User: The target is a GspH/FimT family pseudopilin from Pseudomonas: MRQQGVTLLQMMSALAVAGLLTQIGVSAYGQLSEQLNQAATARELAQALRDARNQALLRQRAVVVQPMEEDWGKGWRVLLEHNDLLLREHRLAKPARIVASSGRAVRFSGRGAPLGDGFGGITLTLCRRGGARSEQRVVLSPSGRVRLLSDEKRRCAGD

The starting antibody Fv is: VH: EVQLVESGGGLVQPGGSLRLSCAASGFTFSDYYMTWVRQAPGKGLEWVSYINDDGTIIYYADSVKGRFTISRDNSKNTLYLQMNSLRAEDTAVYYCARVSTGDGGPGFAVWGQGTLVTVSS VL: DIQMTQSPSSLSASVGDRVTITCQASQDIIDDLNWYQQKPGKAPKLLIYDADSLYTGVPSRFSGSGSGTDFTFTISSLQPEDIATYYCQQIFGNTATFGQGTKVEIK

Predicted starting complex, target first:
């Protein structure tokens, strides 16, 4: 008796299942890769803010952290305010979508105090590509404390 | 000693004007944001306004916007509140406070003793 | 336009009791929340900043917690000198808003 009909149907079913699992796996890998890149970018930005504040304290001079080309998603530059001396430049290899809550640059006084609107505080939200919701926020409080927050419930401002 | 001393409170008629002063001592005044907070008799605290260290950034509560003007003179270590078009609901004790920077910031950690403003006919 | 709602408006407790006061913001303020103590006839005193940070010189029985919209202030063991009105304050964005206050009394 021939069993090729049943075996062939089993082989076709297995290929269909494998195709579906491959598609799911490629999509899941893409989402995970984006999440890891956002988390790494958030950590880099938080550390840049902490370092800039420390530079202002050490030098007793105001320091500015400004977005490249007015876009935080391209990277940032750290400067002494009084003479525009470049202290550090960080260009993101993969541009990100980063939305700032206020102001365009972050400024620290020579005493390490954030300056500007909102008592000098700012929230920098890293948004998913094509998504309305954020997963990572870099928060500079008016006290000068920098925190990283993960919150998928919050919509990205300015979208 | 770090001190803030308010003055200029008193009785004024509705529609009148009053200028409050806050004299600062014991710290470098020009390094700090300053603020006014008021408290109507038997009521809670209400923030009025703040001004940054060099006077270039100013915000007001909606209840006083357009009627009150905050200013500072860093050469005299003095904070001001010009109050115009006064209303009965402006009756309160007015406190000045120093906005902390770094540790404690931006909490209002140093306060004056307050000056009473009464708006009554 | 951030409103702060404190609860309860008043409470009575015995010396040694744990006292809890809550504060709810009308929008996400992250951790930009301060707590103040005010005794009658005196200016307020800062107790807690950044939601959970104890200001220098404040007794360790005072603490704060929370983030986002829901915040809690706790006195771990109420003392007679803790009779006061307590206020939360948001300092998010360009304004500062106080809660309506919570009056704490000893039984």
């Amino acid at each position: 008796m021939r069993q090729q009909g049943v075996t062939l149907l089993q082989m076709m079913s297995a290929l269909a299942v494998a195709g579906l699992l491959t598609q799911i796996g490629v999509s899941a890998y893409g989402q995970l890769s984006e999440q890891l890149n956002q988390a790494a970018t958030a950590r880099e930005l938080a550390q840049a803010l902490r370092d800039a504040r420390n530079q202002a304290l050490l030098r007793q001079r105001a320091v500015v952290v400004q977005p490249m080309e007015e876009d935080w998603g391209k990277g940032w530059r750290v400067l002494l305010e009084h003479n525009d001396l470049l202290l550090r430049e960080h260009r993101l290899a993969k541009p990100a979508r980063i939305v700032a809550s206020s102001g365009r640059a972050v400024r620290f006084s020579g005493r390490g105090a954030p300056l500007g609107d909102g008592f000098g505080g700012i929230t920098l939200t890293l948004c998913r590509r094509g998504g309305a919701r954020s997963e990572q926020r870099v928060v500079l409080s008016p006290s000068g404390r920098v925190r990283l927050l993960s919150d998928e419930k919050r919509r990205c401002a300015g979208d | 000693e770090v001190q803030l001393v308010e003055s200029g409170g008193g009785l004024v008629q509705p529609g009148g004007s009053l200028r409050l002063s806050c004299a600062a001592s014991g710290f470098t005044f020009s390094d700090y944001y300053m603020t006014w907070v008021r408290q109507a008799p038997g009521k809670g605290l209400e923030w009025v306004s703040y001004i940054n260290d060099d006077g270039t950034i100013i915000y007001y509560a909606d209840s006083v916007k357009g009627r009150f003007t905050i200013s500072r003179d860093n050469s005299k270590n003095t904070l001001y509140l010009q109050m115009n078009s006064l209303r009965a609901e402006d009756t309160a004790v007015y406190y000045c406070a120093r906005v902390s920077t770094g540790d404690g910031g931006p909490g209002f950690a140093v306060w004056g003793q307050g000056t009473l403003v009464t708006v009554s006919s | 336009d951030i409103q702060m709602t404190q609860s309860p408006s008043s409470l009575s407790a015995s010396v040694g009791d744990r006292v809890t006061i809550t504060c709810q913001a009308s929008q996400d303020i992250i951790d930009d929340l301060n707590w103040y103590q005010q005794k009658p006839g005196k200016a307020p005193k800062l107790l807690i900043y950044d939601a959970d940070s104890l200001y220098t010189g404040v007794p360790s029985r005072f603490s704060g917690s929370g983030s986002g919209t829901d915040f809690t202030f706790t006195i771990s063991s109420l003392q007679p000198e803790d009779i006061a009105t307590y206020y939360c304050q948001q300092i998010f964005g360009n304004t500062a808003t106080f809660g309506q206050g919570t009056k704490v009394e000893i039984k």

How does it sit?

Model: It has no reliably predicted position on the target. All structures and outcomes here are computed, with no experimental check. H: and L: mark the antibody's heavy and light chains, each numbered sequentially, and unprefixed residues are the target's. The reference is the best design so far.

User: If the first trial introduces P to Y at position H:106 and I to L at position L:30, should we expect improvement?

Model: No, expect a decline. These edits in CDR-H3 and CDR-L1 leave the placement uncertain, so contacts cannot explain it. The start remains the reference.

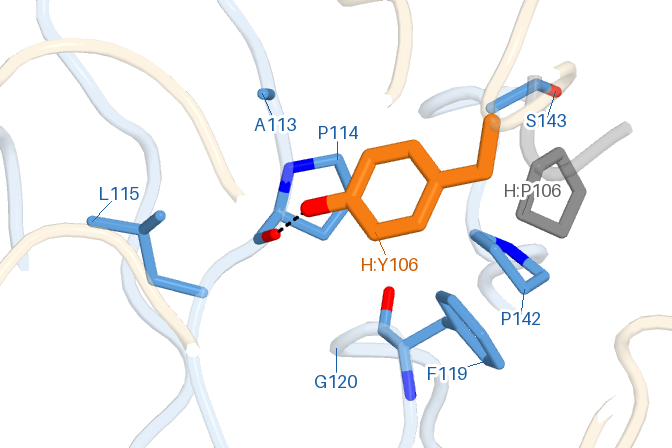
P to Y at position H:106 near P142 and S143, with the old side chain gray, the new orange and target residues blue. Dashes in these pictures mark polar contacts in a single prediction; a bond that most other predictions lack is treated as absent in the text.

User: Would it bind better or worse after Y to W at position H:33?

Model: Neither, it should be similar. A larger aromatic in CDR-H1 still gives no settled pose, and the edit is dropped.

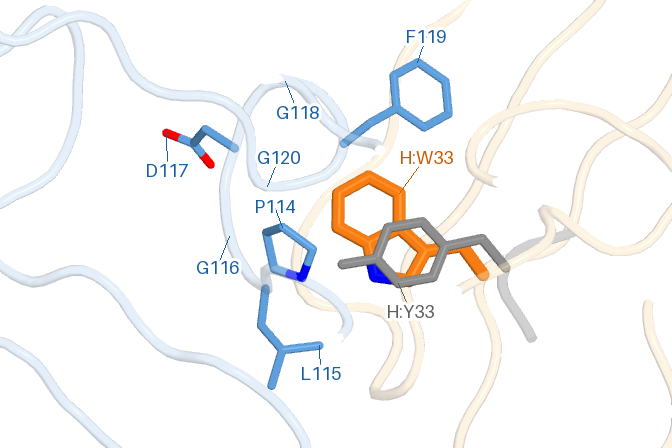
Y to W at position H:33, with target residues P114 through G120.

User: Do P to D at position H:106 and I to E at position L:91 damage the interface?

Model: Yes, predicted binding suffers. Acids replace nonpolar residues in CDR-H3 and CDR-L3, but without a dependable pose the cause is unclear. Neither stays.

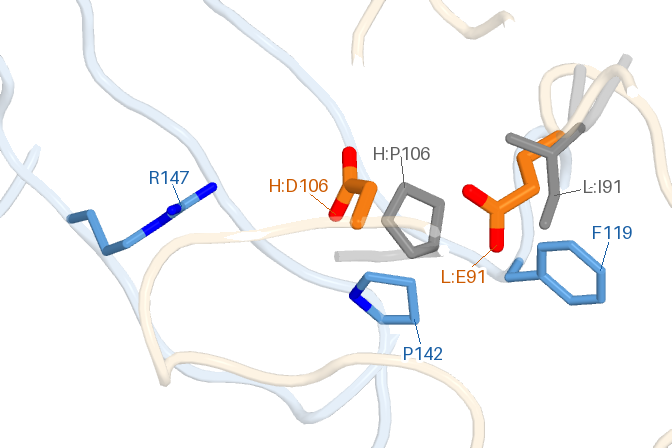
P to D at position H:106 and I to E at position L:91 near F119, P142 and R147, with the old binder laid onto the new pose.

User: Do Y to W at position H:50, D to L at position L:50 and G to S at position L:93 raise, lower or preserve binding?

Model: They lower it, by prediction. The antibody still finds no definite site, leaving no contacts to interpret. The reference stands.

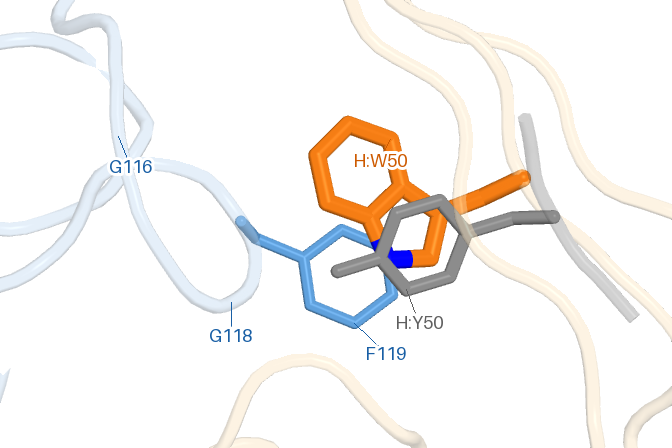
Y to W at position H:50, with G116, G118 and F119.

User: Do Y to R at position H:33 and N to V at position L:94 improve affinity?

Model: Yes, predicted affinity improves, and this becomes the reference. A credible pose emerges: H:R33 hydrogen-bonds to the F119 backbone, and L:V94 rests against G118. Arginine can donate hydrogen bonds to a loop's exposed carbonyls, and glycine lets a side chain approach closely, but this trial cannot separate the edits.

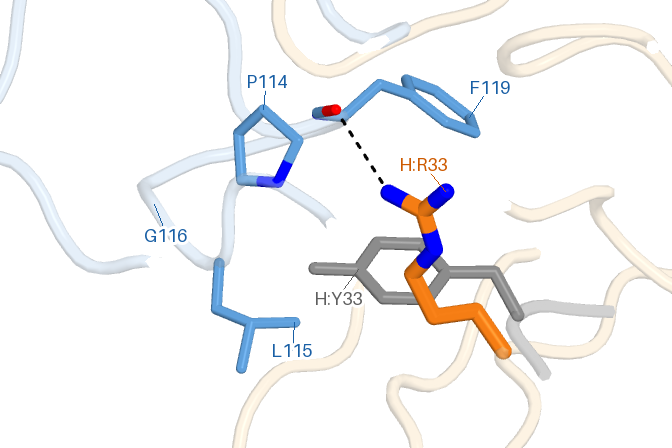
Y to R at position H:33, with P114, L115, G116 and F119.

User: With T to D at position H:101, should we expect improvement?

Model: No, expect no meaningful change. The CDR-H3 threonine lies against A113. Aspartate keeps that contact and forms a salt bridge with R111, which H:Y32 now meets too. Perhaps the cost of shedding water offsets the charge pairing. The edit is not kept.

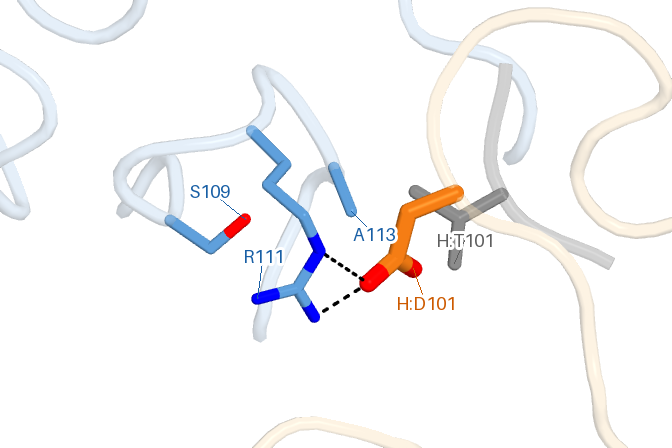
T to D at position H:101, with S109, R111 and A113.

User: Is binding better or worse after D to F at position L:32?

Model: Much better in the prediction, making a new reference. The CDR-L1 aspartate meets only P142, while phenylalanine covers V139, S141 and P142, suggesting that this largely nonpolar patch prefers a hydrophobic partner. H:Y32 gains contact with R111, and H:Y59 bonds to the G118 backbone. The gain comes despite losing the L:D28 salt bridge to R137 and L:D31's packing against R147.

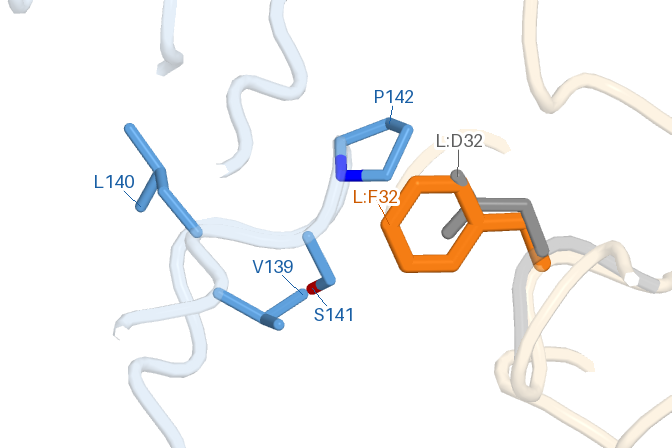
D to F at position L:32, with V139 through P142.

User: Do T to R at position H:28, Y to N at position H:32 and G to K at position L:93 harm the interface?

Model: Yes, binding likely suffers in the model, so all are discarded. H:T28 grazes R111 and H:Y32 leans on it, whereas neither replacement holds a contact. H:D53 also leaves L115. L:K93 adds a backbone-to-backbone hydrogen bond with F119, but extra positive charge may suit this arginine-rich surface poorly.

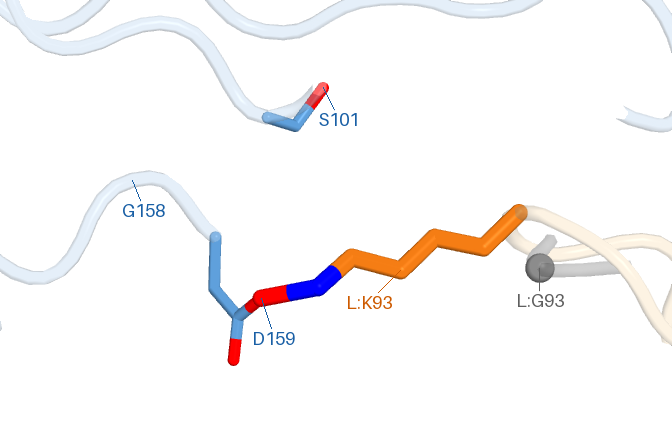
G to K at position L:93, with S101, G158 and D159.

User: What do G to K at position H:105, P to A at position H:106 and F to V at position L:32 do to binding?

Model: They raise predicted binding, and all enter the reference. H:K105 only brushes S143, as glycine does, and H:A106 keeps proline's contacts with P142 and S143. L:V32 retains just P142, but L:D28 regains its R137 salt bridge and L:D31 settles against R147, while H:Y59 loses its G118 bond. A smaller hydrophobe may let CDR-L1's acids approach, though no edit is isolated.

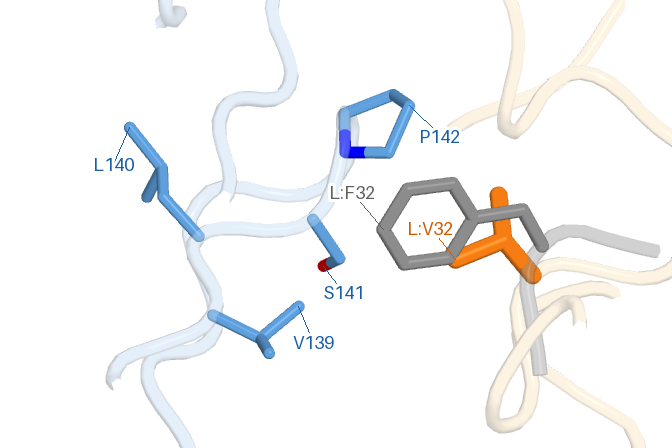
F to V at position L:32, with V139 through P142.

User: Is affinity improved by Y to R at position H:50 and G to Y at position L:93?

Model: No, predicted affinity drops, and the reference stays. Like tyrosine, H:R50 bonds to the G118 backbone and lies against G118 and F119. Position L:93 still only skims F119. H:Y59 gains D117 and H:Y32 loses R111, which hardly explains the decline.

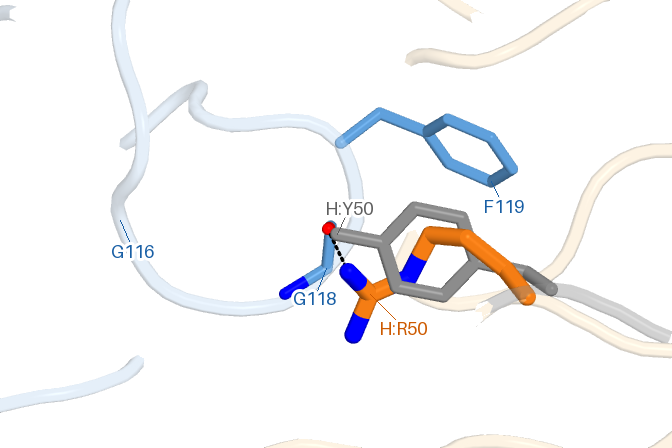
Y to R at position H:50, with G116, G118 and F119.

User: Should we expect improvement from T to D at position H:101, K to Y at position H:105 and I to V at position L:91?

Model: No, expect a steep decline, so none is kept. H:D101 grazes R111, where threonine now has no stable contact, and H:Y105 adds only a light touch on P142. L:V91 meets F119 and P142 as isoleucine does. Its shorter side chain might fill that space less well, but the contacts do not account for so large a loss.

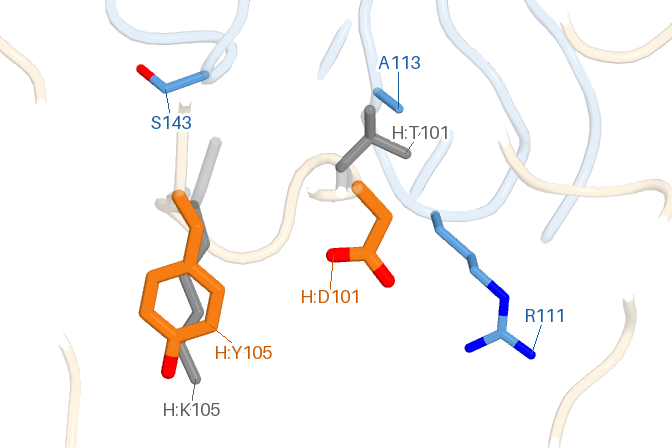
K to Y at position H:105 and T to D at position H:101, with R111, A113 and S143.

User: Would binding be better or worse after R to K at position H:33, D to P at position L:31 and D to S at position L:50?

Model: Far worse, the model suggests, and the reference stands. H:R33 bonds to the P114 and F119 backbones, L:D31 pairs with R147, and L:D50 bonds to S143. With the edits, the pose itself becomes uncertain. Lysine lacks arginine's broad hydrogen-bonding head and both acids are gone, so any of these could be responsible.

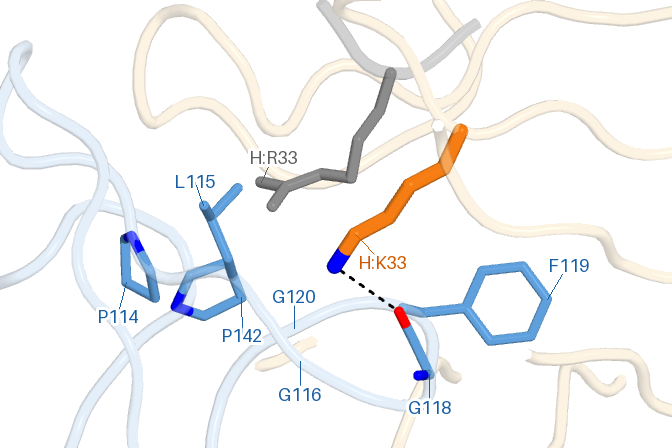
R to K at position H:33, with P114, L115, F119 and P142.

User: Do I to V at position H:57, V to Y at position H:99 and G to Y at position H:102 damage the interface?

Model: Yes, predicted binding suffers, and they are dropped. Light contact at H:57 shrinks from L115 through G118 to D117 alone. The tyrosines firm up faint contacts: H:Y99 lies against F119 and bonds to its backbone, and H:Y102 meets R111. Yet H:R33 loses its F119 bond and H:Y32 loses R111, so the rings may simply displace existing partners.

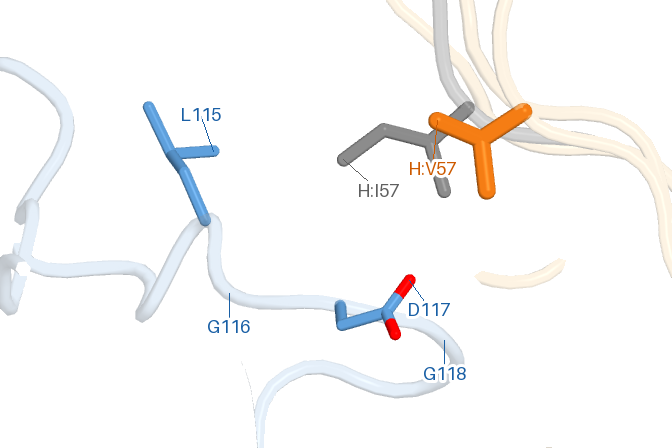
I to V at position H:57, with L115 through G118.

User: Does V to S at position L:94 raise, lower or preserve binding?

Model: It preserves predicted binding, and the reference keeps valine. Valine sits against G118, while serine only brushes G118 and F119, so that packing seems to contribute little.

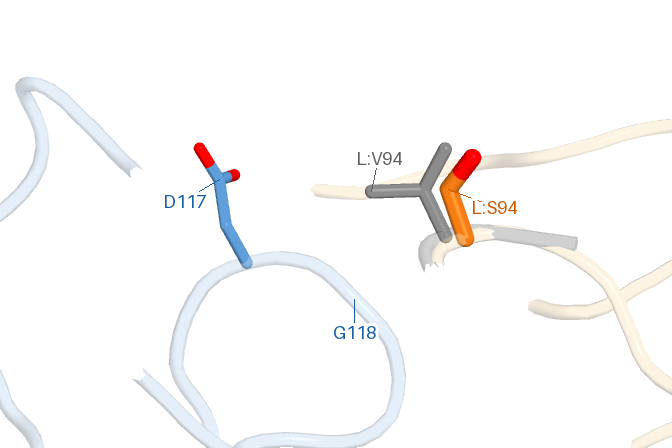
V to S at position L:94, with D117 and G118.

User: Do Y to D at position H:32 and I to P at position L:30 improve affinity?

Model: Yes, predicted affinity improves, and both join the reference. H:D32 gives up tyrosine's R111 contact, while L:P30 keeps isoleucine's contacts with V139 and L149. L:V32 now reaches S141, and L:D50 gains a salt bridge with R145. Proline may stiffen CDR-L1, and the added acid may suit the basic surface, but neither is tested alone.

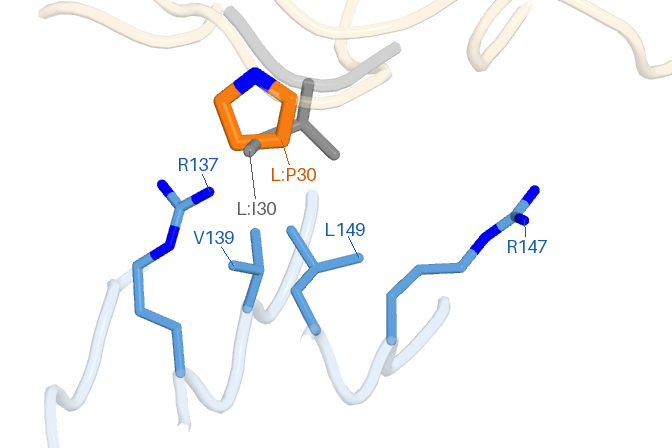
I to P at position L:30, with R137, V139, R147 and L149.

User: Which design is best overall?

Model: The current reference, which has a confidently modelled interface and far better predicted binding than the start. It carries H:D32, H:R33, H:K105, H:A106, L:P30, L:V32 and L:V94: VH: EVQLVESGGGLVQPGGSLRLSCAASGFTFSDDRMTWVRQAPGKGLEWVSYINDDGTIIYYADSVKGRFTISRDNSKNTLYLQMNSLRAEDTAVYYCARVSTGDGKAGFAVWGQGTLVTVSS VL: DIQMTQSPSSLSASVGDRVTITCQASQDIPDVLNWYQQKPGKAPKLLIYDADSLYTGVPSRFSGSGSGTDFTFTISSLQPEDIATYYCQQIFGVTATFGQGTKVEIK

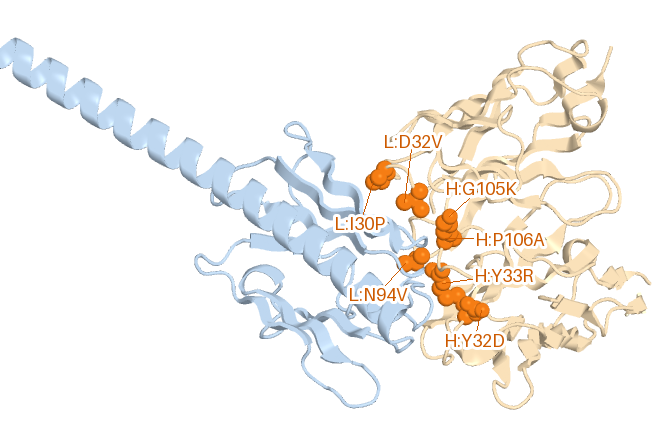
The final complex, target pale blue and binder pale orange, with side chains that differ from the start as orange spheres.

User: What does this target want from a binder?

Model: The predictions favor backbone hydrogen bonds and nonpolar cover along the loop from P114 to F119. Arginine at H:33 bonds to the backbones of P114, F119 and nearby P142, while tyrosines at H:50 and H:59 engage G118 and D117. H:W47, H:Y50, H:V99, H:F108, L:I91 and L:A96 surround F119.

Around V139, P142 and L149, they favor compact nonpolar residues at L:30, L:32 and H:106, with a hydrophobe replacing the acid at L:32 giving the clearest single-edit gain. Aspartates match the surrounding arginines: L:D28 with R137 and R154, L:D31 with R147, L:D50 and L:D52 with R145, and H:D53 with R107. Contact with R111 appears dispensable, and L:94 accepts valine or serine.

They argue against disturbing H:R33 and the light-chain acids together, crowding CDR-H3 with tyrosines, or replacing H:Y50, L:I91 or L:G93, although these cautions all come from combined edits.